# Minibinder variants against an ACB domain-containing protein

The target was an ACB (acyl-CoA-binding) domain-containing protein. Its site combined a helical surface with an adjoining loop, and an 86-residue minibinder covered it mainly with its second and third helices.

Target sequence: MSAEAKFNKAVSIVGSLPKDGPVQPTQDDQLTFYGLYKQATVGDVTSKRPGMFDLAGKYKWDAWNKNQGMSKEDAQQAYVDALLEILKKHEDEGDSAQYIEQIQNA

Starting binder sequence: SMIEAQIRALEDLIRQFEDVIDEVEEKEPKILPVVKDTVEEYKELLEEFRRSKETGEKIYTAEERQEQLRKIRKVLRELRELLASQ

Predicted complex (target, then binder):
Amino acid sequence: MSAEAKFNKAVSIVGSLPKDGPVQPTQDDQLTFYGLYKQATVGDVTSKRPGMFDLAGKYKWDAWNKNQGMSKEDAQQAYVDALLEILKKHEDEGDSAQYIEQIQNA
Amino acid sequence: SMIEAQIRALEDLIRQFEDVIDEVEEKEPKILPVVKDTVEEYKELLEEFRRSKETGEKIYTAEERQEQLRKIRKVLRELRELLASQ
């Protein structure tokens, strides 16, 4: 239950991170966020894996599919935890401490 | 001939994908297996083009092969854009 509020805050923070700020999720981090977001909001992937002409579709599908079976609440918490891990590495920089507090108090 | 040109184009595209493998491993390691598997699929397609040239038996029309090449070029462009965004 509380995971949903924290999840919504985390999603908002990820979407609002300054391009020139100290927190820069890697492309691998963004792929992890994508897969967990889809698991948390849609559930298990039901589409077929894309073929050789859609490389981006393939690795996005794989990122989503690896979370198959995870409950909505668990996916929400995993998303939050992934963001917190990144923010804690930069806790003394930019707005990271504020973001952590916002998530914790959501 | 058309199919010979299409074979050369696919060979060149495969080389270009292989040329970026080290950069994928460095910058986007989570997708490296997917990139490698996809390149192997393109190699299988290349063998199909070669068999068609040699035997005359064509699974794909010239137009279909051209569309396949266009799609592969798009994939390469998208991969390069991803790598450049680091």

The target's Met52, Phe53, Leu55 and Tyr59 offered nonpolar surface, alongside polar Gln27 and charged Asp28, Lys58 and Lys66. Each step mutated the running best, initially the starting binder. All structures and outcomes were computed predictions, and none was confirmed by experiment.

## 1. Lys30 to Ile

Binder Lys30, in helix 2, touched target Asp28, hydrogen-bonded to Thr32 and lay near the like-charged Lys66. With Ile there, predicted binding was unaltered. Ile kept a backbone hydrogen bond to Asp28 but shed both the Thr32 bond and the positive charge, effects that may have cancelled. Lys stayed.

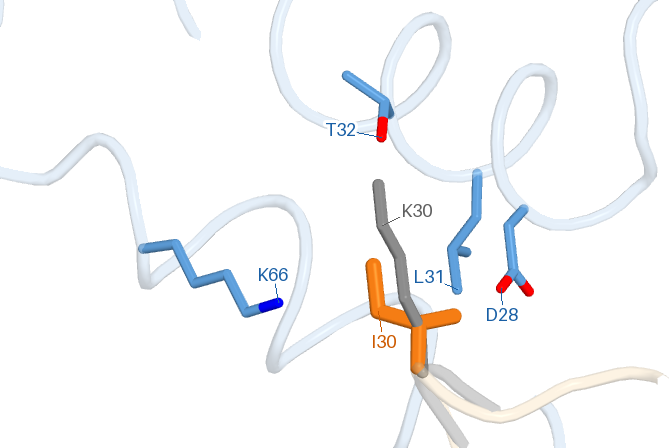
Lys30 to Ile, with the old side chain in gray, the new one in orange, and target Asp28, Leu31, Thr32 and Lys66 in blue. The close-ups each come from a single predicted structure, whose polar contacts are dashed; only those that persist from model to model count as bonds in the text.

## 2. Gln68 to His

Binder Gln68, in helix 3, rested against Phe53 in the target's loop. After mutation to His, predicted affinity was level with the running best. His met the same ring and apparently added nothing, so Gln remained.

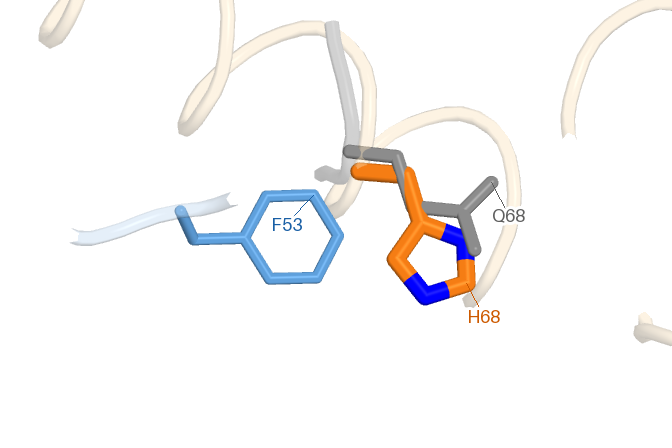
Gln68 to His beside target Phe53.

## 3. Val75 to Arg

Binder Val75, in helix 3, sat against target Phe53 and Leu55. The model suggested that Arg left affinity far lower than before. Arg touched both residues and target Asp54, and hydrogen-bonded to the Phe53 backbone. Fitting a long, charged side chain into this nonpolar patch probably cost more than those contacts repaid. Val was retained.

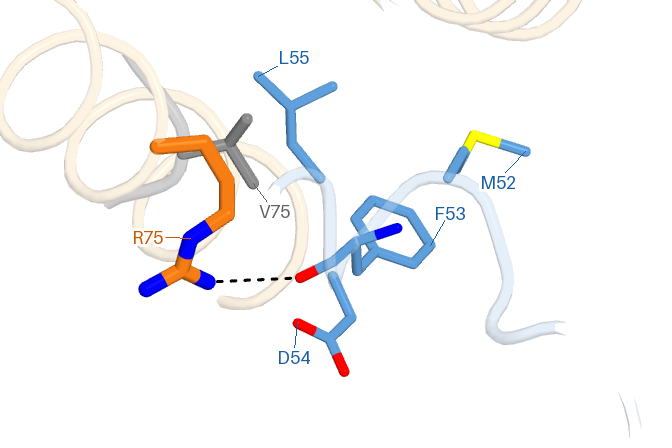
Val75 to Arg with target Met52, Phe53, Asp54 and Leu55.

## 4. Leu79 to Gln

Binder Leu79, a turn further along helix 3, contacted target Leu55. When it became Gln, predicted binding stayed put. Gln still met Leu55 and hydrogen-bonded to target Tyr59, while several helix 2 contacts shifted. The new bond may have offset the loss of nonpolar character. Leu stayed.

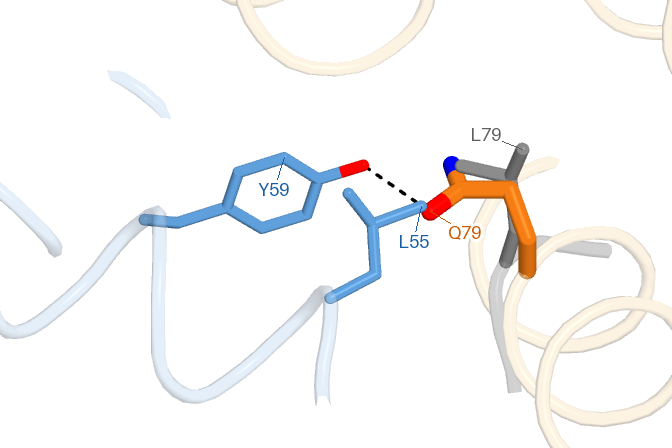
Leu79 to Gln with target Leu55 and Tyr59.

## 5. Lys30 to Met

Binder Lys30, bonded to target Asp28 and Thr32 and close to Lys66, was changed to Met. This variant was predicted to be a stronger binder than the running best. Met lost the Thr32 bond, kept the Asp28 contacts and reached target Leu31. A flexible chain settling against that leucine likely explained the gain, and the mutation was carried forward.

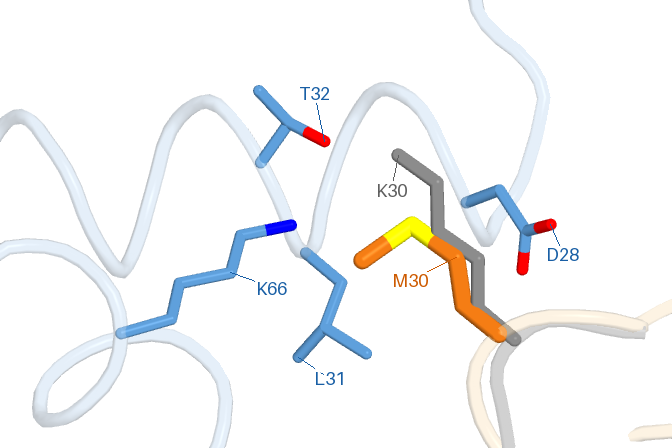
Lys30 to Met with target Asp28, Leu31, Thr32 and Lys66.

## 6. Met30 to Arg

Binder Met30 lay against target Asp28 and Leu31. For Arg, the model returned essentially unaltered binding. Arg also reached Leu31, and it formed a salt bridge with Asp28 and a hydrogen bond to Thr32, but brought positive charge back near target Lys66. The shared Leu31 contact seemed to matter more than charge. Met remained.

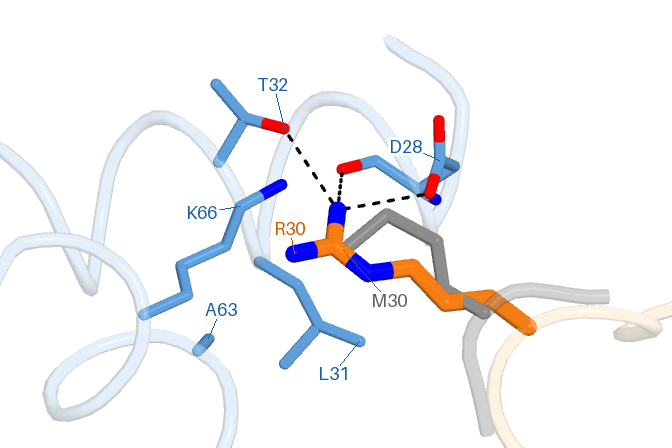
Met30 to Arg with target Asp28, Leu31, Thr32, Ala63 and Lys66.

## 7. Glu28 to Ile

Binder Glu28, in the loop before helix 2, touched target Gln27 and sat near the negatively charged target Asp28. After mutation to Ile, the binder showed a predicted gain in affinity. Ile kept the Gln27 contact without the charge. Relief of repulsion probably helped, although the two acids had also parted in steps 4 and 6 without benefit, so nonpolar packing may have contributed. Ile28 joined Met30 in the running best.

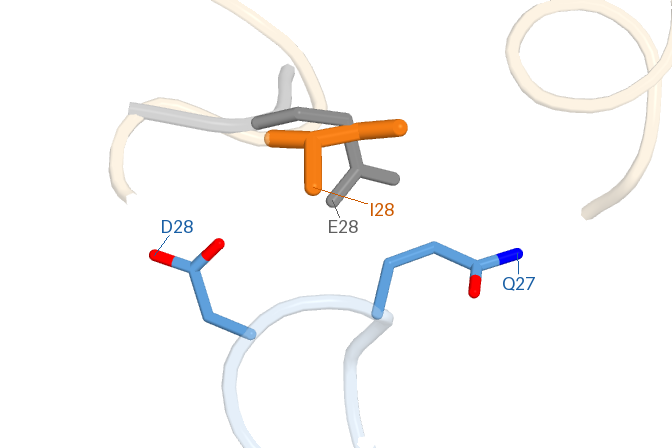
Glu28 to Ile with target Gln27 and Asp28.

## 8. Gln68 to Ile

Binder Gln68 still leaned on target Phe53. The model suggested that Ile left affinity where it was. Ile held that contact, and binder Tyr42 and Leu45 gained packing against the target's loop. The contacts did not explain why this brought no benefit. Gln stayed.

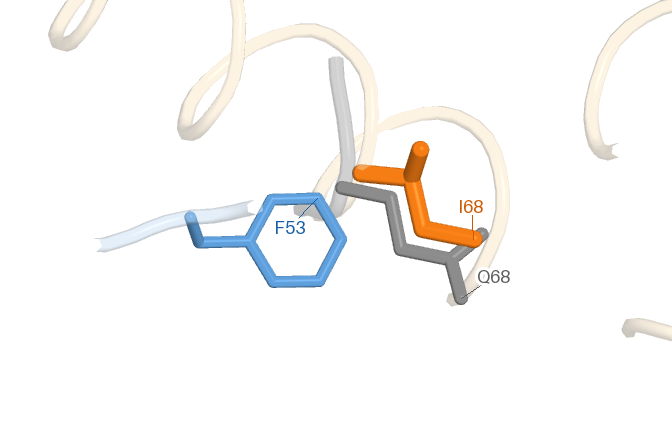
Gln68 to Ile beside target Phe53.

## 9. Val34 to Ala

Binder Val34, in helix 2, pressed against target Lys58 and Tyr59. With Ala in its place, predicted binding went up. Ala touched both residues, and binder Glu41 gained a hydrogen bond to the target's Met52 backbone, while binder Asp37 and Thr38 lost polar links to Lys58. The smaller side chain may have let the helix seat more comfortably. Ala34 was carried forward.

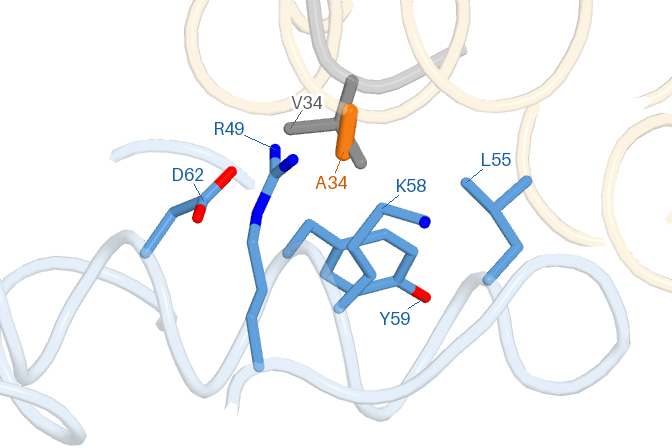
Val34 to Ala with target Arg49, Leu55, Lys58, Tyr59 and Asp62.

## 10. Gln68 to Phe

Binder Gln68, next to target Phe53, was changed to Phe. The variant was no different from the running best in predicted binding. The new ring touched only Phe53, suggesting that an aromatic partner offered no advantage here. The mutation was set aside.

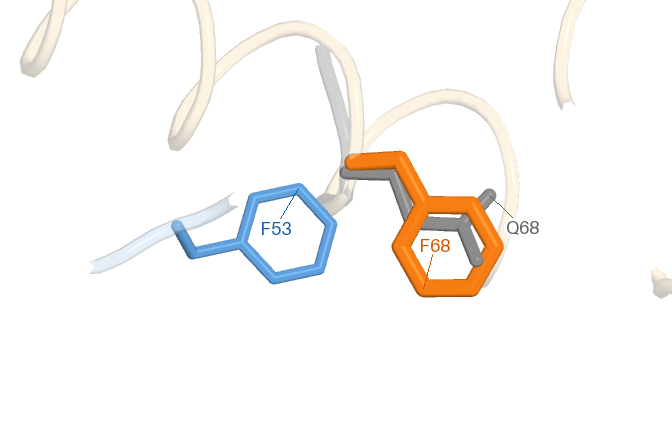
Gln68 to Phe beside target Phe53.

## 11. Ile72 to Thr

Binder Ile72, in helix 3, also contacted target Phe53. The prediction for Thr was unaltered binding. Thr only grazed the ring, but binder Tyr42 now met it, perhaps compensating. Ile was retained.

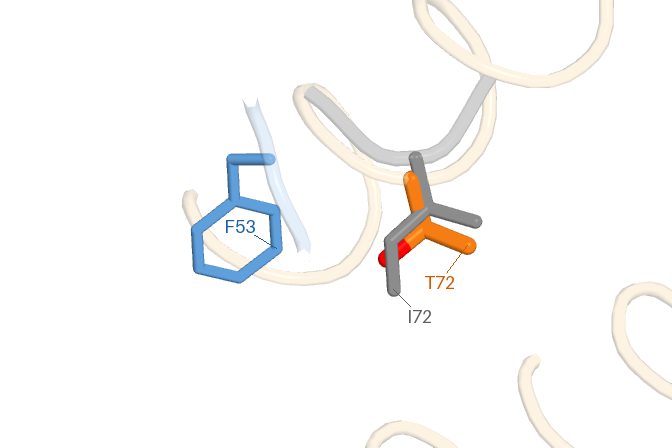
Ile72 to Thr beside target Phe53.

## 12. Pro29 to Tyr

Binder Pro29 began helix 2 and rested on target Asp28. After mutation to Tyr, the binder showed a large loss in predicted affinity. Tyr still touched Asp28 and added a backbone hydrogen bond to it, while binder Glu41 lost its bond to target Met52. Proline's rigid ring may have helped position the helix, as the local contacts did not explain so large a drop. Pro stayed.

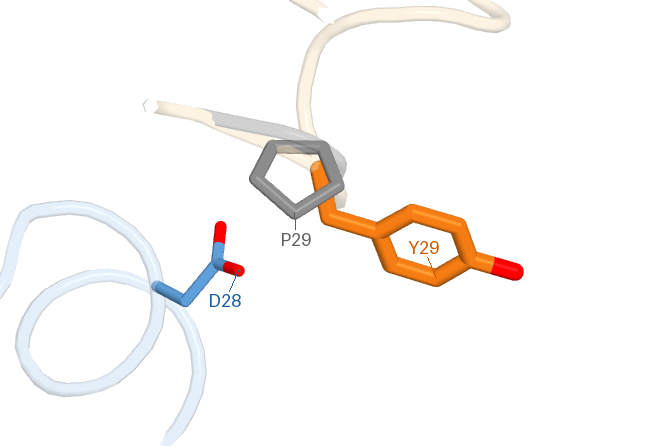
Pro29 to Tyr beside target Asp28.

## 13. Lys71 to Leu

Binder Lys71, in helix 3, lay along target Phe53. According to the model, Leu left affinity about where it was. Leu made the same contact, presumably doing what the hydrocarbon part of lysine had already done. Lys remained.

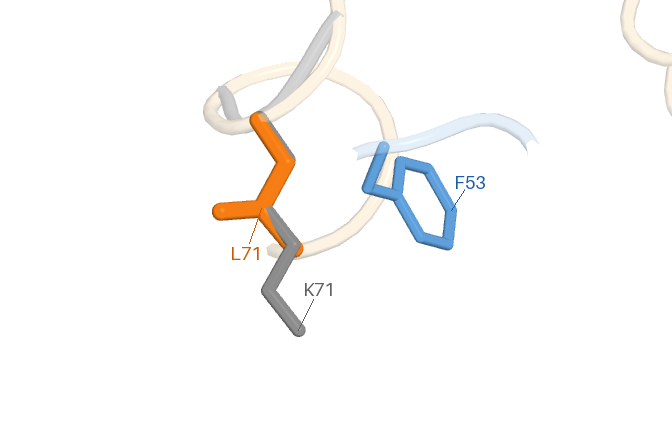
Lys71 to Leu beside target Phe53.

## 14. Leu82 to Pro

Binder Leu82, late in helix 3, touched target Gln27 and Tyr59. When it became Pro, predicted binding held steady. Pro left Tyr59 and scarcely reached Gln27. Proline usually disrupts a helix, but may have mattered little so near the chain's end. Leu stayed.

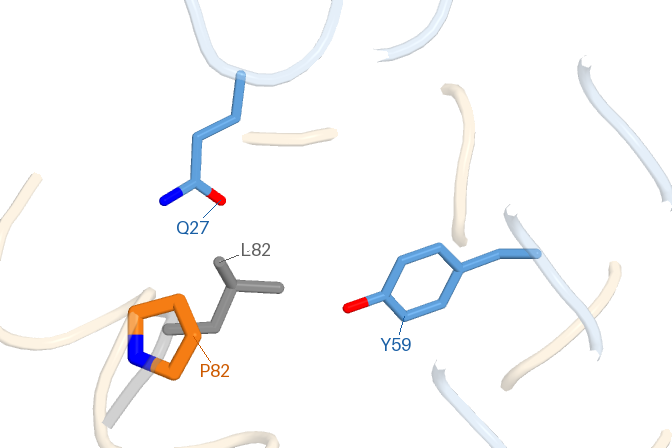
Leu82 to Pro with target Gln27 and Tyr59.

## 15. Gln86 to Ile

Gln86, the binder's C-terminal residue, only brushed target Gln27. The Ile variant was predicted to bind much like the running best. Ile made fuller contact with Gln27 and binder Met30 reached target Lys66, but binder Leu82 lost its contacts, possibly an even trade. Gln was retained.

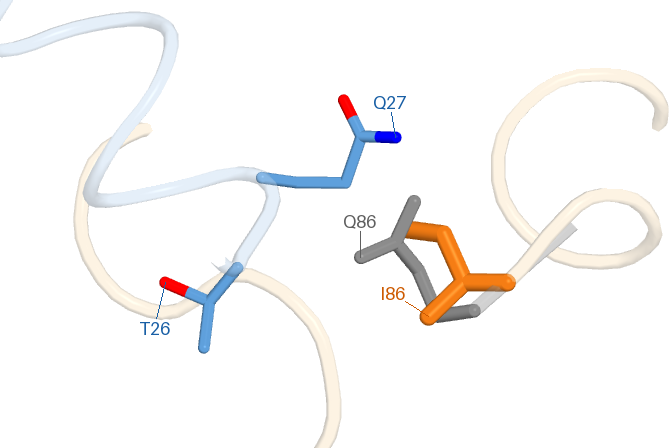
Gln86 to Ile with target Thr26 and Gln27.

## 16. Val75 to Ala

Binder Val75 contacted target Phe53 and Leu55. For Ala, computed binding was essentially unaltered. Ala made only faint contact with Leu55, while binder Thr38 regained its hydrogen bond to target Lys58. Set beside step 3, this suggested that the position tolerated lost packing much better than added bulk and charge. Val stayed.

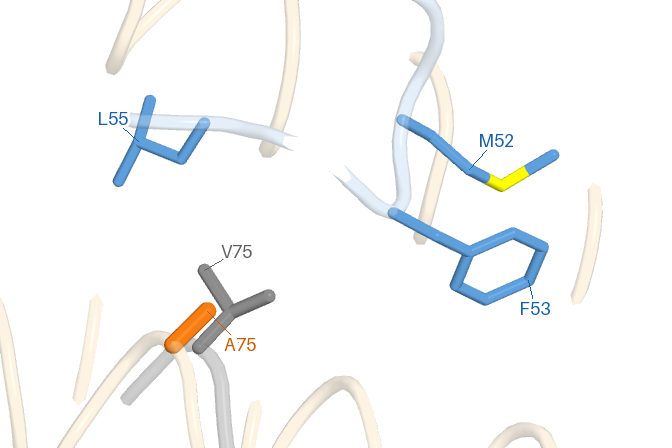
Val75 to Ala with target Met52, Phe53 and Leu55.

## 17. Pro33 to Asp

Binder Pro33, in helix 2, had only marginal contact with target Arg49. After mutation to Asp, predicted affinity was on a par with the running best. Asp was similarly peripheral and formed no salt bridge, probably being too distant to exploit the opposite charge. Pro remained.

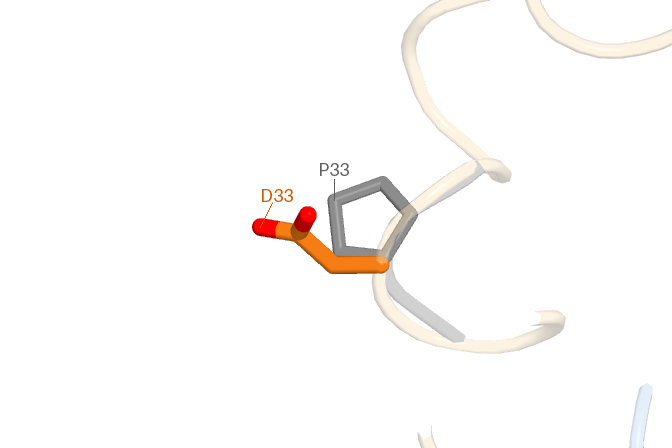
Pro33 to Asp, with no target residue near enough to be drawn.

## 18. Ala34 to Ile

Binder Ala34 sat against target Lys58 and Tyr59. The model suggested that Ile left affinity lower than before. Ile additionally touched target Asp62, but among other shifts, binder Glu41 lost its bond to the target's Met52 backbone and binder Asp37 its salt bridge with target Arg49. Like Val, a branched side chain probably hindered the seating of helix 2. Ala was retained.

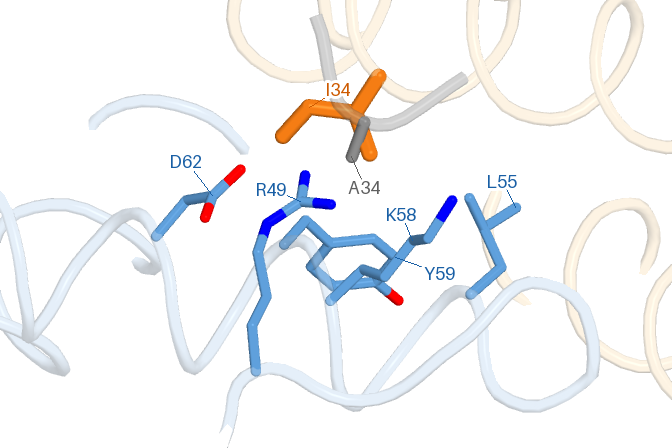
Ala34 to Ile with target Arg49, Leu55, Lys58, Tyr59 and Asp62.

## 19. Met30 to Trp

Binder Met30, in contact with target Asp28 and Leu31, was changed to Trp. This variant was predicted to be a weaker binder than the running best. Trp kept both contacts, reached target Asp62, Ala63 and Lys66, and hydrogen-bonded to Thr32. Its rigid bulk may have crowded the site or shielded charged groups from water, outweighing the Leu31 contact. Met stayed.

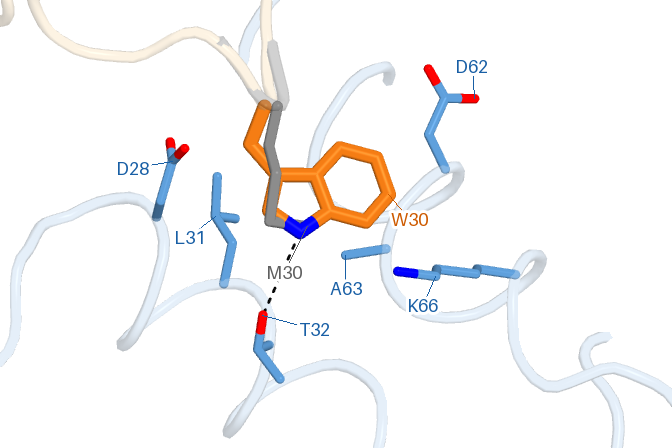
Met30 to Trp with target Asp28, Leu31, Thr32, Asp62, Ala63 and Lys66.

## The best-ranked design

The best design combined Glu28 to Ile, Lys30 to Met and Val34 to Ala, and its predicted binding was far better than that of the starting binder. Its interface was modelled with confidence.

Final binder sequence: SMIEAQIRALEDLIRQFEDVIDEVEEKIPMILPAVKDTVEEYKELLEEFRRSKETGEKIYTAEERQEQLRKIRKVLRELRELLASQ

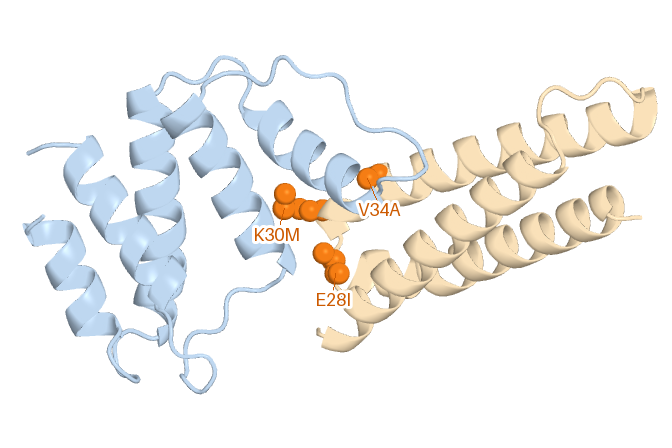
The final complex, with the target in pale blue, the binder in pale orange, and the mutated side chains Ile28, Met30 and Ala34 as orange spheres.

## What this target wanted from a binder

The predictions were most responsive around the start of binder helix 2. They favored nonpolar Ile over Glu at position 28, near target Gln27 and Asp28, and Pro over Tyr at 29. At 30 they favored a flexible side chain that reached target Leu31, either Met or Arg, and at 34 a small one against target Lys58 and Tyr59.

Further along, binder Thr38, Glu41, Tyr42 and Leu45 gathered around target Met52, and binder Asp37 and Glu41 formed salt bridges with target Arg49 and Lys58, respectively. None of these was mutated, so their importance went untested. Helix 3 covered target Phe53 and Leu55 through positions 68, 71, 72, 75 and 79, which accepted various uncharged replacements without a predicted gain.

The predictions favored avoiding an acid at binder position 28, a large aromatic at 29 or 30, branched bulk at 34, and a long, charged side chain at 75. Fit appeared to matter more than reaching additional target residues.